# Fitting an antibody to an archaeal exosome protein

How do you grip a surface that is helical, polar and charged both ways? That was the problem posed by this site on an exosome protein from a Hadesarchaea archaeon. Lysines and arginines lay among acidic residues, with small hydrophobic patches and exposed backbone in between.

Our binder was an antibody Fv, numbered sequentially along each chain. Every structure and change in binding you will meet was a computed prediction, with nothing measured.

The target: MRPPLREVTVRVLVHATEDENKIMGALKNFLPSKIRVERVELEGHYGNPLVLLKARVRGKEVEEVLSFLLDRIENLASLFPKFERHLDKEGNLYLRLDKQEACGGRWVLKEGDEVIHLTLKGGGLKKRELLEFLRTKGGKWKGSGEDT

The starting antibody: VH: DVQLQESGPSLVKPSQTLSLTCSVTGDSVSDYIWSWIRKFPGNRLEYMGYVALDDKTYYNPSLKSRISITRDTSKNQYYLDLNSVTTEDTATYYCANYNFDYWGQGTLVTVSA VL: DIVLTQSPATLSVTPGNSVSLSCRASQSVRSSLHWYQQKSHESPRLLIKYGSLRASGIPSRFRGRGRGTRFRLSINSVETEDFGMYFCQQGRSFPFTFGGGTKLEIK

Folding the sequences together gives this model.
């Protein structure tokens, strides 16, 4: 079967008044240990310093990240109404995780600005196949076990 | 290269507080979510709880209000306190990270009169 | 709490033969089932994550499969270093729980 995803990219902005180490920690407890987090210094609209933390997950580590997301996102079902709103034309899925909840070890989708941005790049599934994969939390993709 | 080492008493009397330290080297304690696990005689493992990056804690209900997990980023350590122990708390105690990639060597604590 | 039941409790095997260990959950853990090896006087060592993903440095003779409530760990061509305890652990529902273990011993 085609893999559901090829790549996961992670981006989070860290404002000058925030604890960068805590936000880095949230990423480290979410990402496989082999994945390096890149730090980029930026300047905001008013010249204020910002830090962008970003990571790119490819290869075999994608399945580990995906397994984590399917297991730990508490409100994954919140995506299912109007699912296409979270996709681009290439079929990439965009998720936003609550940045503060992540620092507490909780993984909650939310709207708004204080989020960790995830881009889940497709591995060849069509939109309906990806939705079904998420509804079953990977059951059809693995094709194994006795969990029907 | 993260390494964990438990330290504390090997013998505690009933009704006392069991207090253990996990010392972290190779990375900052502030970067991880940290757990305590114990293994009873007879090979039964129990997950005790964790302390998160924002110092919030999550405990196994089986331990009720007896447990406290804290951390001290200035010492690069985190701690277990278990109040009002009984002989049933005799176990090997392990520190570990949230994903269980890193484990300490374990320390045996015997609760005996 | 989710109860994990491991079977058999003890498995005797001659080195070179293959074995399979079972873990059953009292309710679905989806793919959040992990396997650990623990040798005498050592800490647990993560073998398999999420039912089937080998941890770093784990030999290919270790294979995990399963989803939902039924999981198996296979060891092809058991080597002498493989003897010890094997535990499953679920990470789906807090508190996380462990199985009672399977002892793998030389026949």
């Amino acid at each position: 079967m085609r893999p559901p995803l090829r790549e996961v990219t992670v981006r989070v902005l860290v404002h000058a008044t925030e604890d960068e180490n805590k936000i880095m920690g949230a990423l480290k407890n979410f990402l496989p240990s082999k994945i390096r987090v890149e730090r980029v210094e930026l300047e905001g609209h008013y010249g204020n310093p910002l830090v962008l933390l970003k990571a790119r997950v490819r290869g075999k580590e994608v399945e580990e990240v995906l397994s984590f997301l399917l297991d730990r996102i508490e409100n994954l079902a919140s995506l299912f109404p109007k699912f296409e709103r979270h996709l681009d034309k290439e079929g990439n899925l965009y998720l936003r995780l609550d940045k503060q909840e992540a620092c507490g070890g909780r993984w909650v989708l939310k709207e708004g600005d204080e989020v960790i941005h995830l881009t889940l790049k497709g591995g060849g599934l069509k939109k309906r196949e990806l939705l079904e994969f998420l509804r079953t939390k990977g059951g059809k993709w693995k094709g194994s076990g006795e969990d029907t | 290269d993260v390494q964990l080492q438990e330290s504390g008493p090997s013998l505690v009397k009933p009704s006392q507080t069991l207090s253990l330290t996990c010392s972290v080297t190779g990375d900052s304690v502030s970067d991880y979510i940290w757990s305590w696990i114990r293994k009873f005689p007879g090979n039964r493992l129990e997950y005790m709880g964790y302390v998160a990056l924002d110092d919030k804690t999550y405990y196994n209900p089986s331990l009720k209000s007896r447990i406290s997990i804290t951390r001290d980023t200035s010492k690069n350590q985190y701690y277990l306190d278990l109040n009002s122990v009984t002989t049933e708390d005799t176990a090997t105690y392990y520190c570990a990270n949230y994903n269980f990639d890193y484990w300490g060597q374990g320390t045996l604590v015997t609760v005996s009169a | 709490d989710i109860v994990l039941t491991q079977s058999p409790a003890t498995l005797s095997v001659t080195p070179g033969n293959s074995v399979s260990l079972s873990c059953r959950a009292s309710q679905s853990v989806r793919s959040s089932l992990h396997w650990y090896q623990q040798k005498s006087h050592e800490s647990p060592r993560l073998l398999i994550k999420y039912g089937s993903l080998r941890a770093s440095g784990i030999p290919s003779r270790f294979r995990g499969r399963g989803r939902g409530t039924r999981f198996r760990l296979s060891i092809n061509s058991v080597e002498t270093e493989d003897f010890g305890m094997y535990f499953c652990q679920q990470g789906r529902s807090f508190p996380f729980t462990f199985g009672g273990g399977t002892k793998l011993e030389i026949k």

In each round, a script made one mutation in the template, meaning the best design so far.

## Heavy-chain Tyr98Val

We began in CDR-H3, where Tyr98 lay against the target's Arg72 and hydrogen-bonded to it. With valine, predicted affinity decreased sharply, and the template stayed. No reliable pose emerged, so we can only suspect that valine was too small to replace the ring.

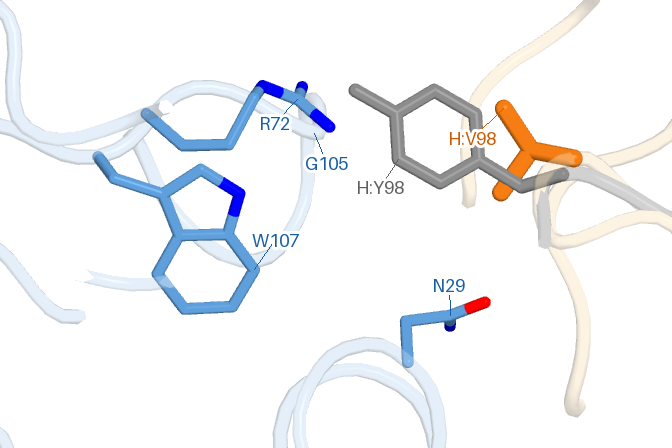
Heavy-chain Tyr98Val near the target's Asn29, Arg72 and Trp107, with the old side chain gray, the new one orange and target residues blue. Only one of the repeated predictions is pictured each time, with dashes for its possible hydrogen bonds; the text follows the consensus of the predictions, so the two can differ.

## Heavy-chain Asp31Leu

In CDR-H1, Asp31 formed a salt bridge with the target's Lys28 and a backbone hydrogen bond to its Asn29. Leucine brought a large increase in predicted affinity and became part of the template.

It nestled against the target's Asn21, Met24 and Lys28. The salt bridge was gone, as were the backbone bonds from heavy-chain positions 31 and 33 to Asn29. Covering methionine and lysine carbons was probably worth more than an exposed ion pair, for which water competes.

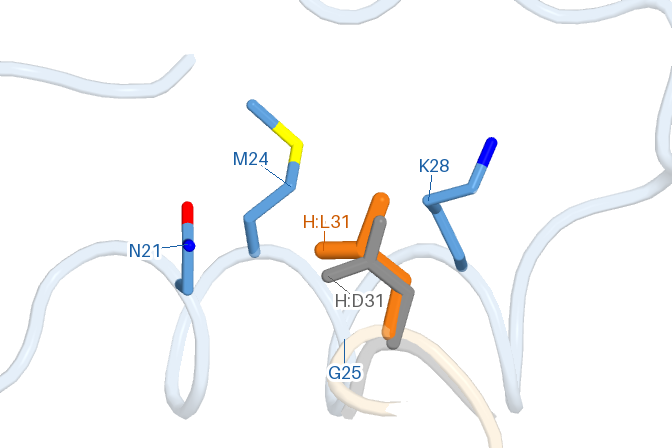
Heavy-chain Asp31Leu beside the target's Asn21, Met24 and Lys28.

## Heavy-chain Ile33Thr

Further along that loop, Ile33 rested on the target's Asn29. Predicted affinity decreased with threonine, which was dropped. It hydrogen-bonded to Asn29, but that apparently did not repay the lost packing.

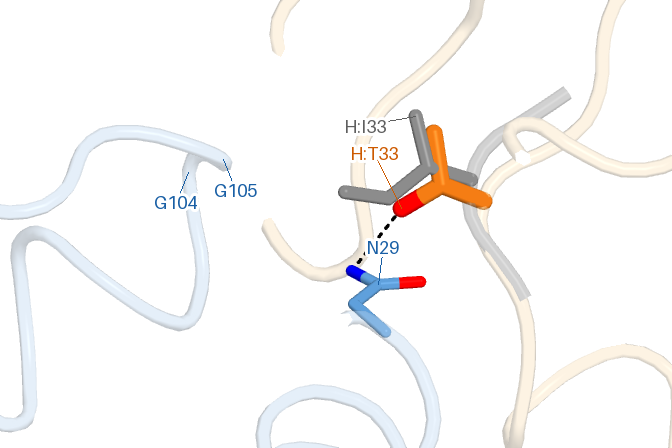
Heavy-chain Ile33Thr with the target's Asn29, Gly104 and Gly105.

## Light-chain Gly91Ala

Gly91, in CDR-L3, only grazed the target's Arg72. Alanine left predicted affinity essentially unchanged and was not kept. The methyl group found little to touch, although light-chain Tyr50 gained a backbone bond to the target's Lys142.

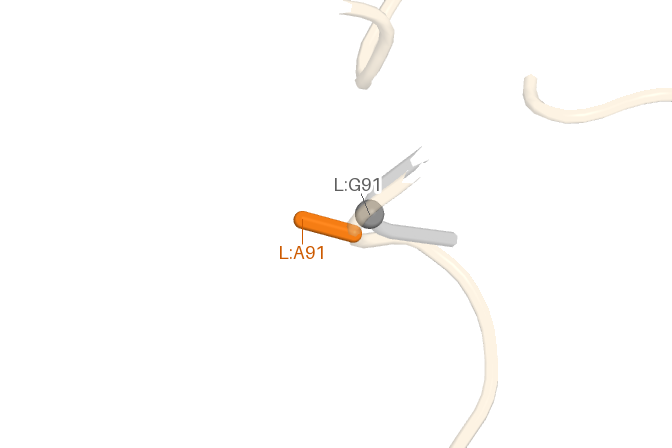
Light-chain Gly91Ala, with no target residue near enough to draw.

## Light-chain Tyr50Leu

The ring of Tyr50, in CDR-L2, covered the target's Ser67 and Phe68. Leucine decreased predicted affinity, so tyrosine stayed. The new residue still met Ser67 and made a backbone bond to the target's Lys142, but it missed Phe68. That lost aromatic contact was the likely cost.

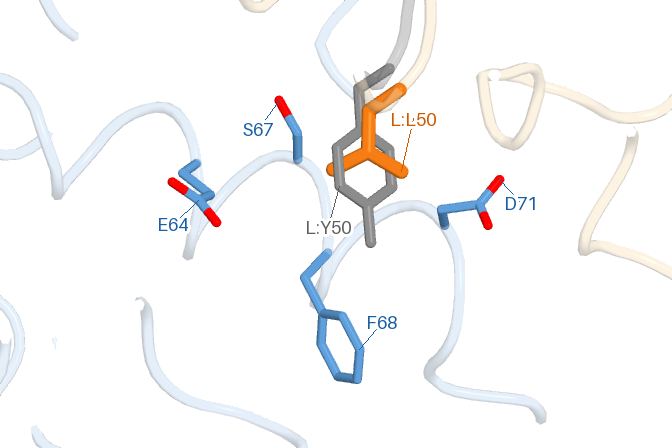
Light-chain Tyr50Leu facing the target's Ser67 and Phe68.

## Heavy-chain Tyr58His

Tyr58 sat in CDR-H2, just brushing the target's Gly104 and Arg106. With histidine, predicted affinity held steady, and so did the template.

Histidine only skimmed Gly104. Elsewhere, light-chain Tyr50 gained a backbone bond to the target's Lys142, while light-chain Ser31 and Ser32 lost their bonds to its Asp71. Keep in mind that those bonds could vanish with little net effect.

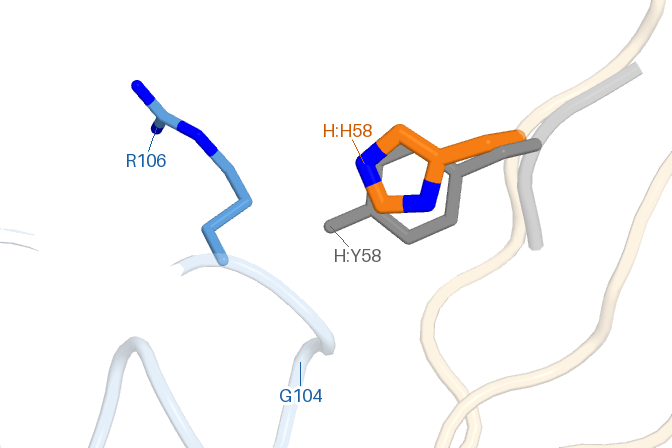
Heavy-chain Tyr58His near the target's Gly104 and Arg106.

## Light-chain Leu53Ile

Leu53, in CDR-L2, leaned on the target's Glu63 and Glu64. Its isomer made no real difference to predicted affinity and was set aside. Isoleucine met the same glutamates, suggesting that either shape could cover their carbons. Light-chain Arg67 also picked up a bond to the backbone of the target's Thr136.

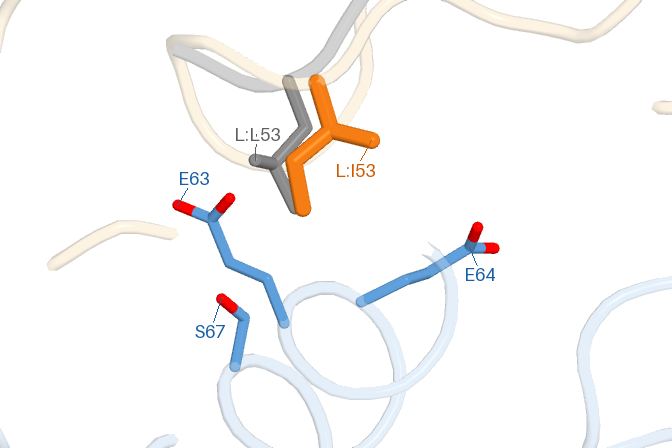
Light-chain Leu53Ile against the target's Glu63 and Glu64.

## Heavy-chain Leu31Asn

Back in CDR-H1, Leu31 spanned the target's Asn21, Met24 and Lys28. Asparagine produced a decrease in predicted affinity, and leucine remained.

The packing shrank to Lys28, while the backbone bonds from heavy-chain positions 31 and 33 to the target's Asn29 returned. This neutral residue behaved much like the original aspartate, so leucine's advantage probably came from hydrophobic contact more than from removing a charge.

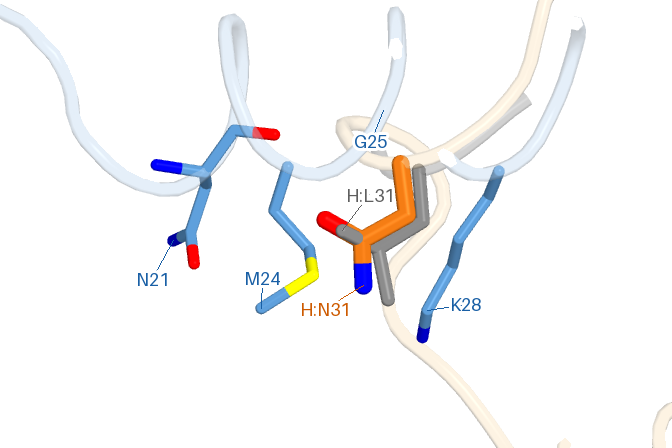
Heavy-chain Leu31Asn beside the target's Asn21, Met24 and Lys28.

## Light-chain Tyr50Asp

Here aspartate replaced the ring that covered the target's Ser67 and Phe68. Predicted affinity decreased steeply, and the mutation was discarded.

Aspartate hydrogen-bonded to Ser67, but it lost Phe68 and sat close to the target's Asp71. Light-chain Ser31 also switched its hydrogen bond from Asp71 to the target's Lys142. Charge repulsion plausibly added to the packing loss we saw with leucine.

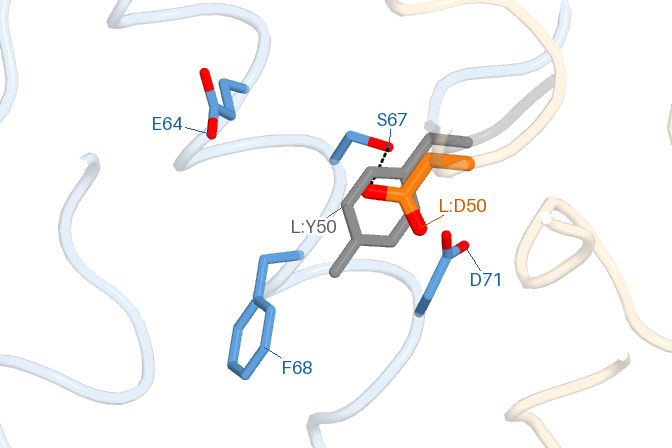
Light-chain Tyr50Asp with the target's Ser67, Phe68 and Asp71.

## Light-chain Arg92Ser

Arg92, in CDR-L3, made only glancing contact with the target's Asp71. Predicted affinity hardly moved with serine, and the template stood. Serine was just as peripheral, and light-chain Ser31 and Ser32 again let go of Asp71. The arginine's charge seemed to contribute little here.

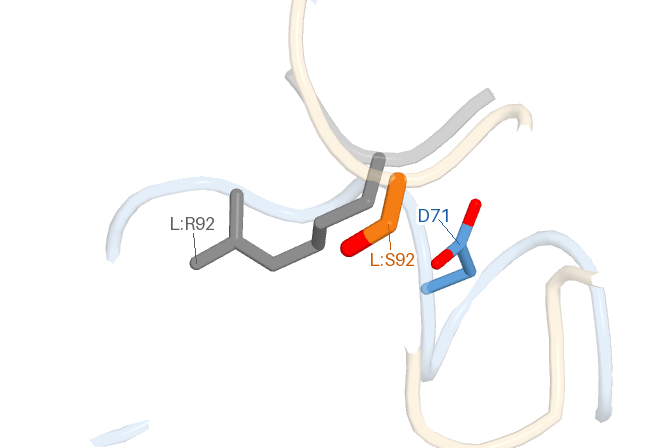
Light-chain Arg92Ser near the target's Asp71.

## Heavy-chain Asp54Tyr

Asp54, in CDR-H2, lay at the fringe of the target's Lys22, Gln100, Cys103 and Gly104. A large decrease in predicted affinity followed the change to tyrosine, which was rejected.

Yet the ring pressed against Lys22 and Cys103, and heavy-chain Leu31 and Ile33 regained backbone bonds to the target's Asn29. The light-chain serines lost their bonds to its Asp71, but that had been tolerated before. The contacts did not explain this result.

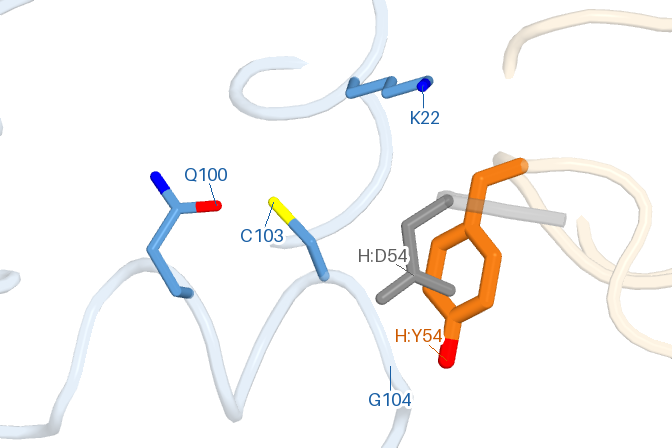
Heavy-chain Asp54Tyr among the target's Lys22, Gln100, Cys103 and Gly104.

## Heavy-chain Asp54Ser

What about a small residue in place of that same lightly touching aspartate? Serine also decreased predicted affinity greatly, so Asp54 stayed.

Its backbone bonded to that of the target's Cys103, and the same light-chain bonds to the target's Asp71 disappeared. With large and small replacements both suffering, bulk alone was an unlikely cause. Perhaps the aspartate attracted the target's Lys22 from a distance, or shaped its own loop.

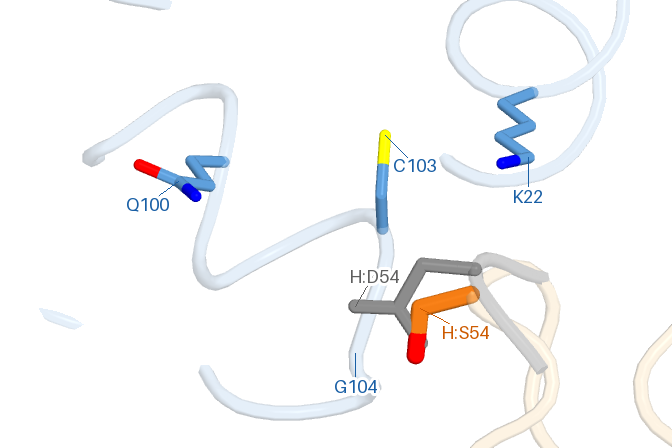
Heavy-chain Asp54Ser with the target's Lys22, Gln100, Cys103 and Gly104.

## Heavy-chain Tyr98Phe

This mutation removed only the hydroxyl from Tyr98, which had packed against and hydrogen-bonded to the target's Arg72. Predicted affinity was about level, and tyrosine was retained.

Phenylalanine merely brushed the target's Asn29 and Arg72, while heavy-chain Leu53 gained contact with its Lys22. Set beside the valine result, this suggested that the ring mattered more than the hydrogen bond, possibly as support for the surrounding loops.

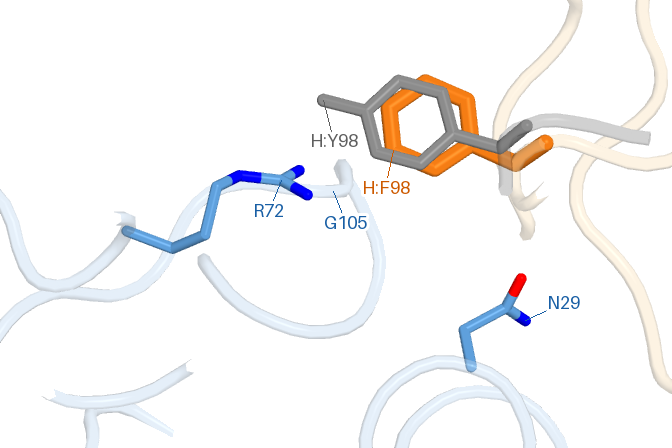
Heavy-chain Tyr98Phe near the target's Asn29, Arg72 and Gly105.

## Light-chain Ser32Asp

In CDR-L1, Ser32 made a backbone hydrogen bond to the target's Asp71. Aspartate increased predicted affinity, giving us a new template.

It kept that bond, packed against Asp71 and the neighboring Arg72, and formed a salt bridge with the arginine. Like the aspartate tried at light-chain position 50, it approached a like charge in Asp71. Here, though, it had a positive partner, which presumably outweighed the repulsion.

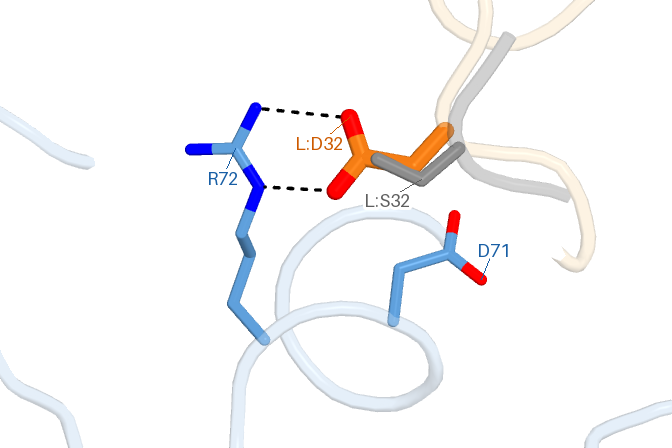
Light-chain Ser32Asp beside the target's Asp71 and Arg72.

## Light-chain Arg30Asn

Arg30, also in CDR-L1, bonded to the backbone of the target's Leu70 and lay against its Asp71 and Lys137, bringing two positive charges together. With asparagine, predicted affinity increased, and the mutation was carried forward.

Asparagine kept the packing and traded the Leu70 bond for one to Asp71, while light-chain Ser31 gained a bond to the target's Lys142. Relief of the repulsion from Lys137 probably helped, alongside those new bonds.

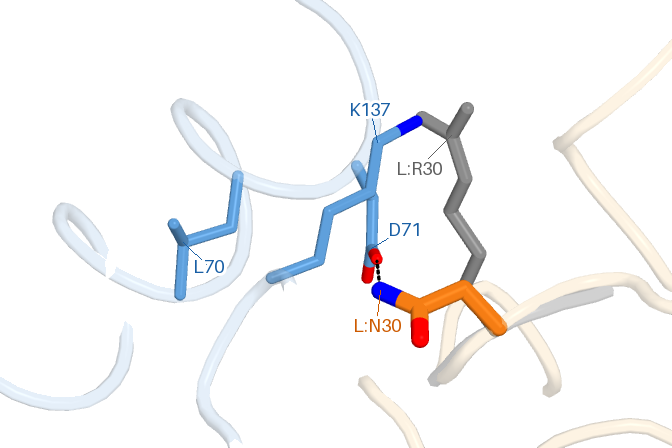
Light-chain Arg30Asn with the target's Leu70, Asp71 and Lys137.

## What this target wanted

The best design combined heavy-chain Asp31Leu with light-chain Arg30Asn/Ser32Asp. Its interface was confidently modelled, and its predicted affinity had increased greatly over the start.

Its sequence: VH: DVQLQESGPSLVKPSQTLSLTCSVTGDSVSLYIWSWIRKFPGNRLEYMGYVALDDKTYYNPSLKSRISITRDTSKNQYYLDLNSVTTEDTATYYCANYNFDYWGQGTLVTVSA VL: DIVLTQSPATLSVTPGNSVSLSCRASQSVNSDLHWYQQKSHESPRLLIKYGSLRASGIPSRFRGRGRGTRFRLSINSVETEDFGMYFCQQGRSFPFTFGGGTKLEIK

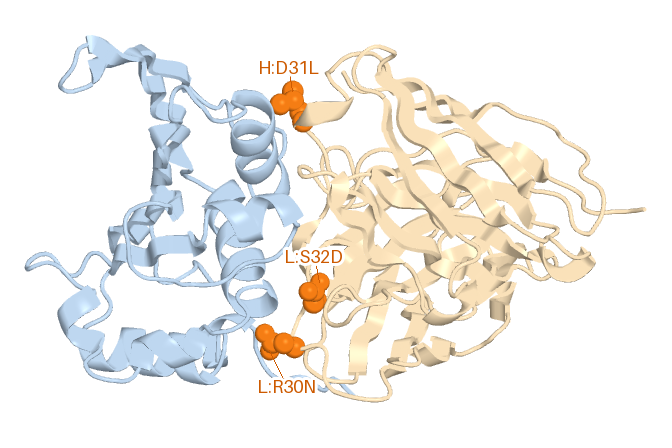
The final complex, with the target pale blue, the binder pale orange and side chains that differ from the start as orange spheres.

So what did the predictions favor? On the heavy chain, they favored hydrophobic side chains at position 31, over the target's Met24 and Lys28, and at 33, against its Asn29. They also favored an aromatic ring at 98 and aspartate at 54, despite its sparse contacts. Heavy-chain Leu53 against the target's Gly25, Ala26 and Cys103, and light-chain Lys49 paired with its Glu64, supported the modelled interface but were never varied.

On the light chain, they favored tyrosine at 50 over the target's Phe68, an acid at 32 within reach of its Arg72, and a neutral polar residue at 30 between its Asp71 and Lys137. Light-chain positions 53, 91 and 92 and heavy-chain 58 tolerated the substitutions tried.

The predictions argued against trading good packing for a hydrogen bond, placing an unpartnered acid beside the target's Asp71, and assuming that a residue with few contacts was free to change.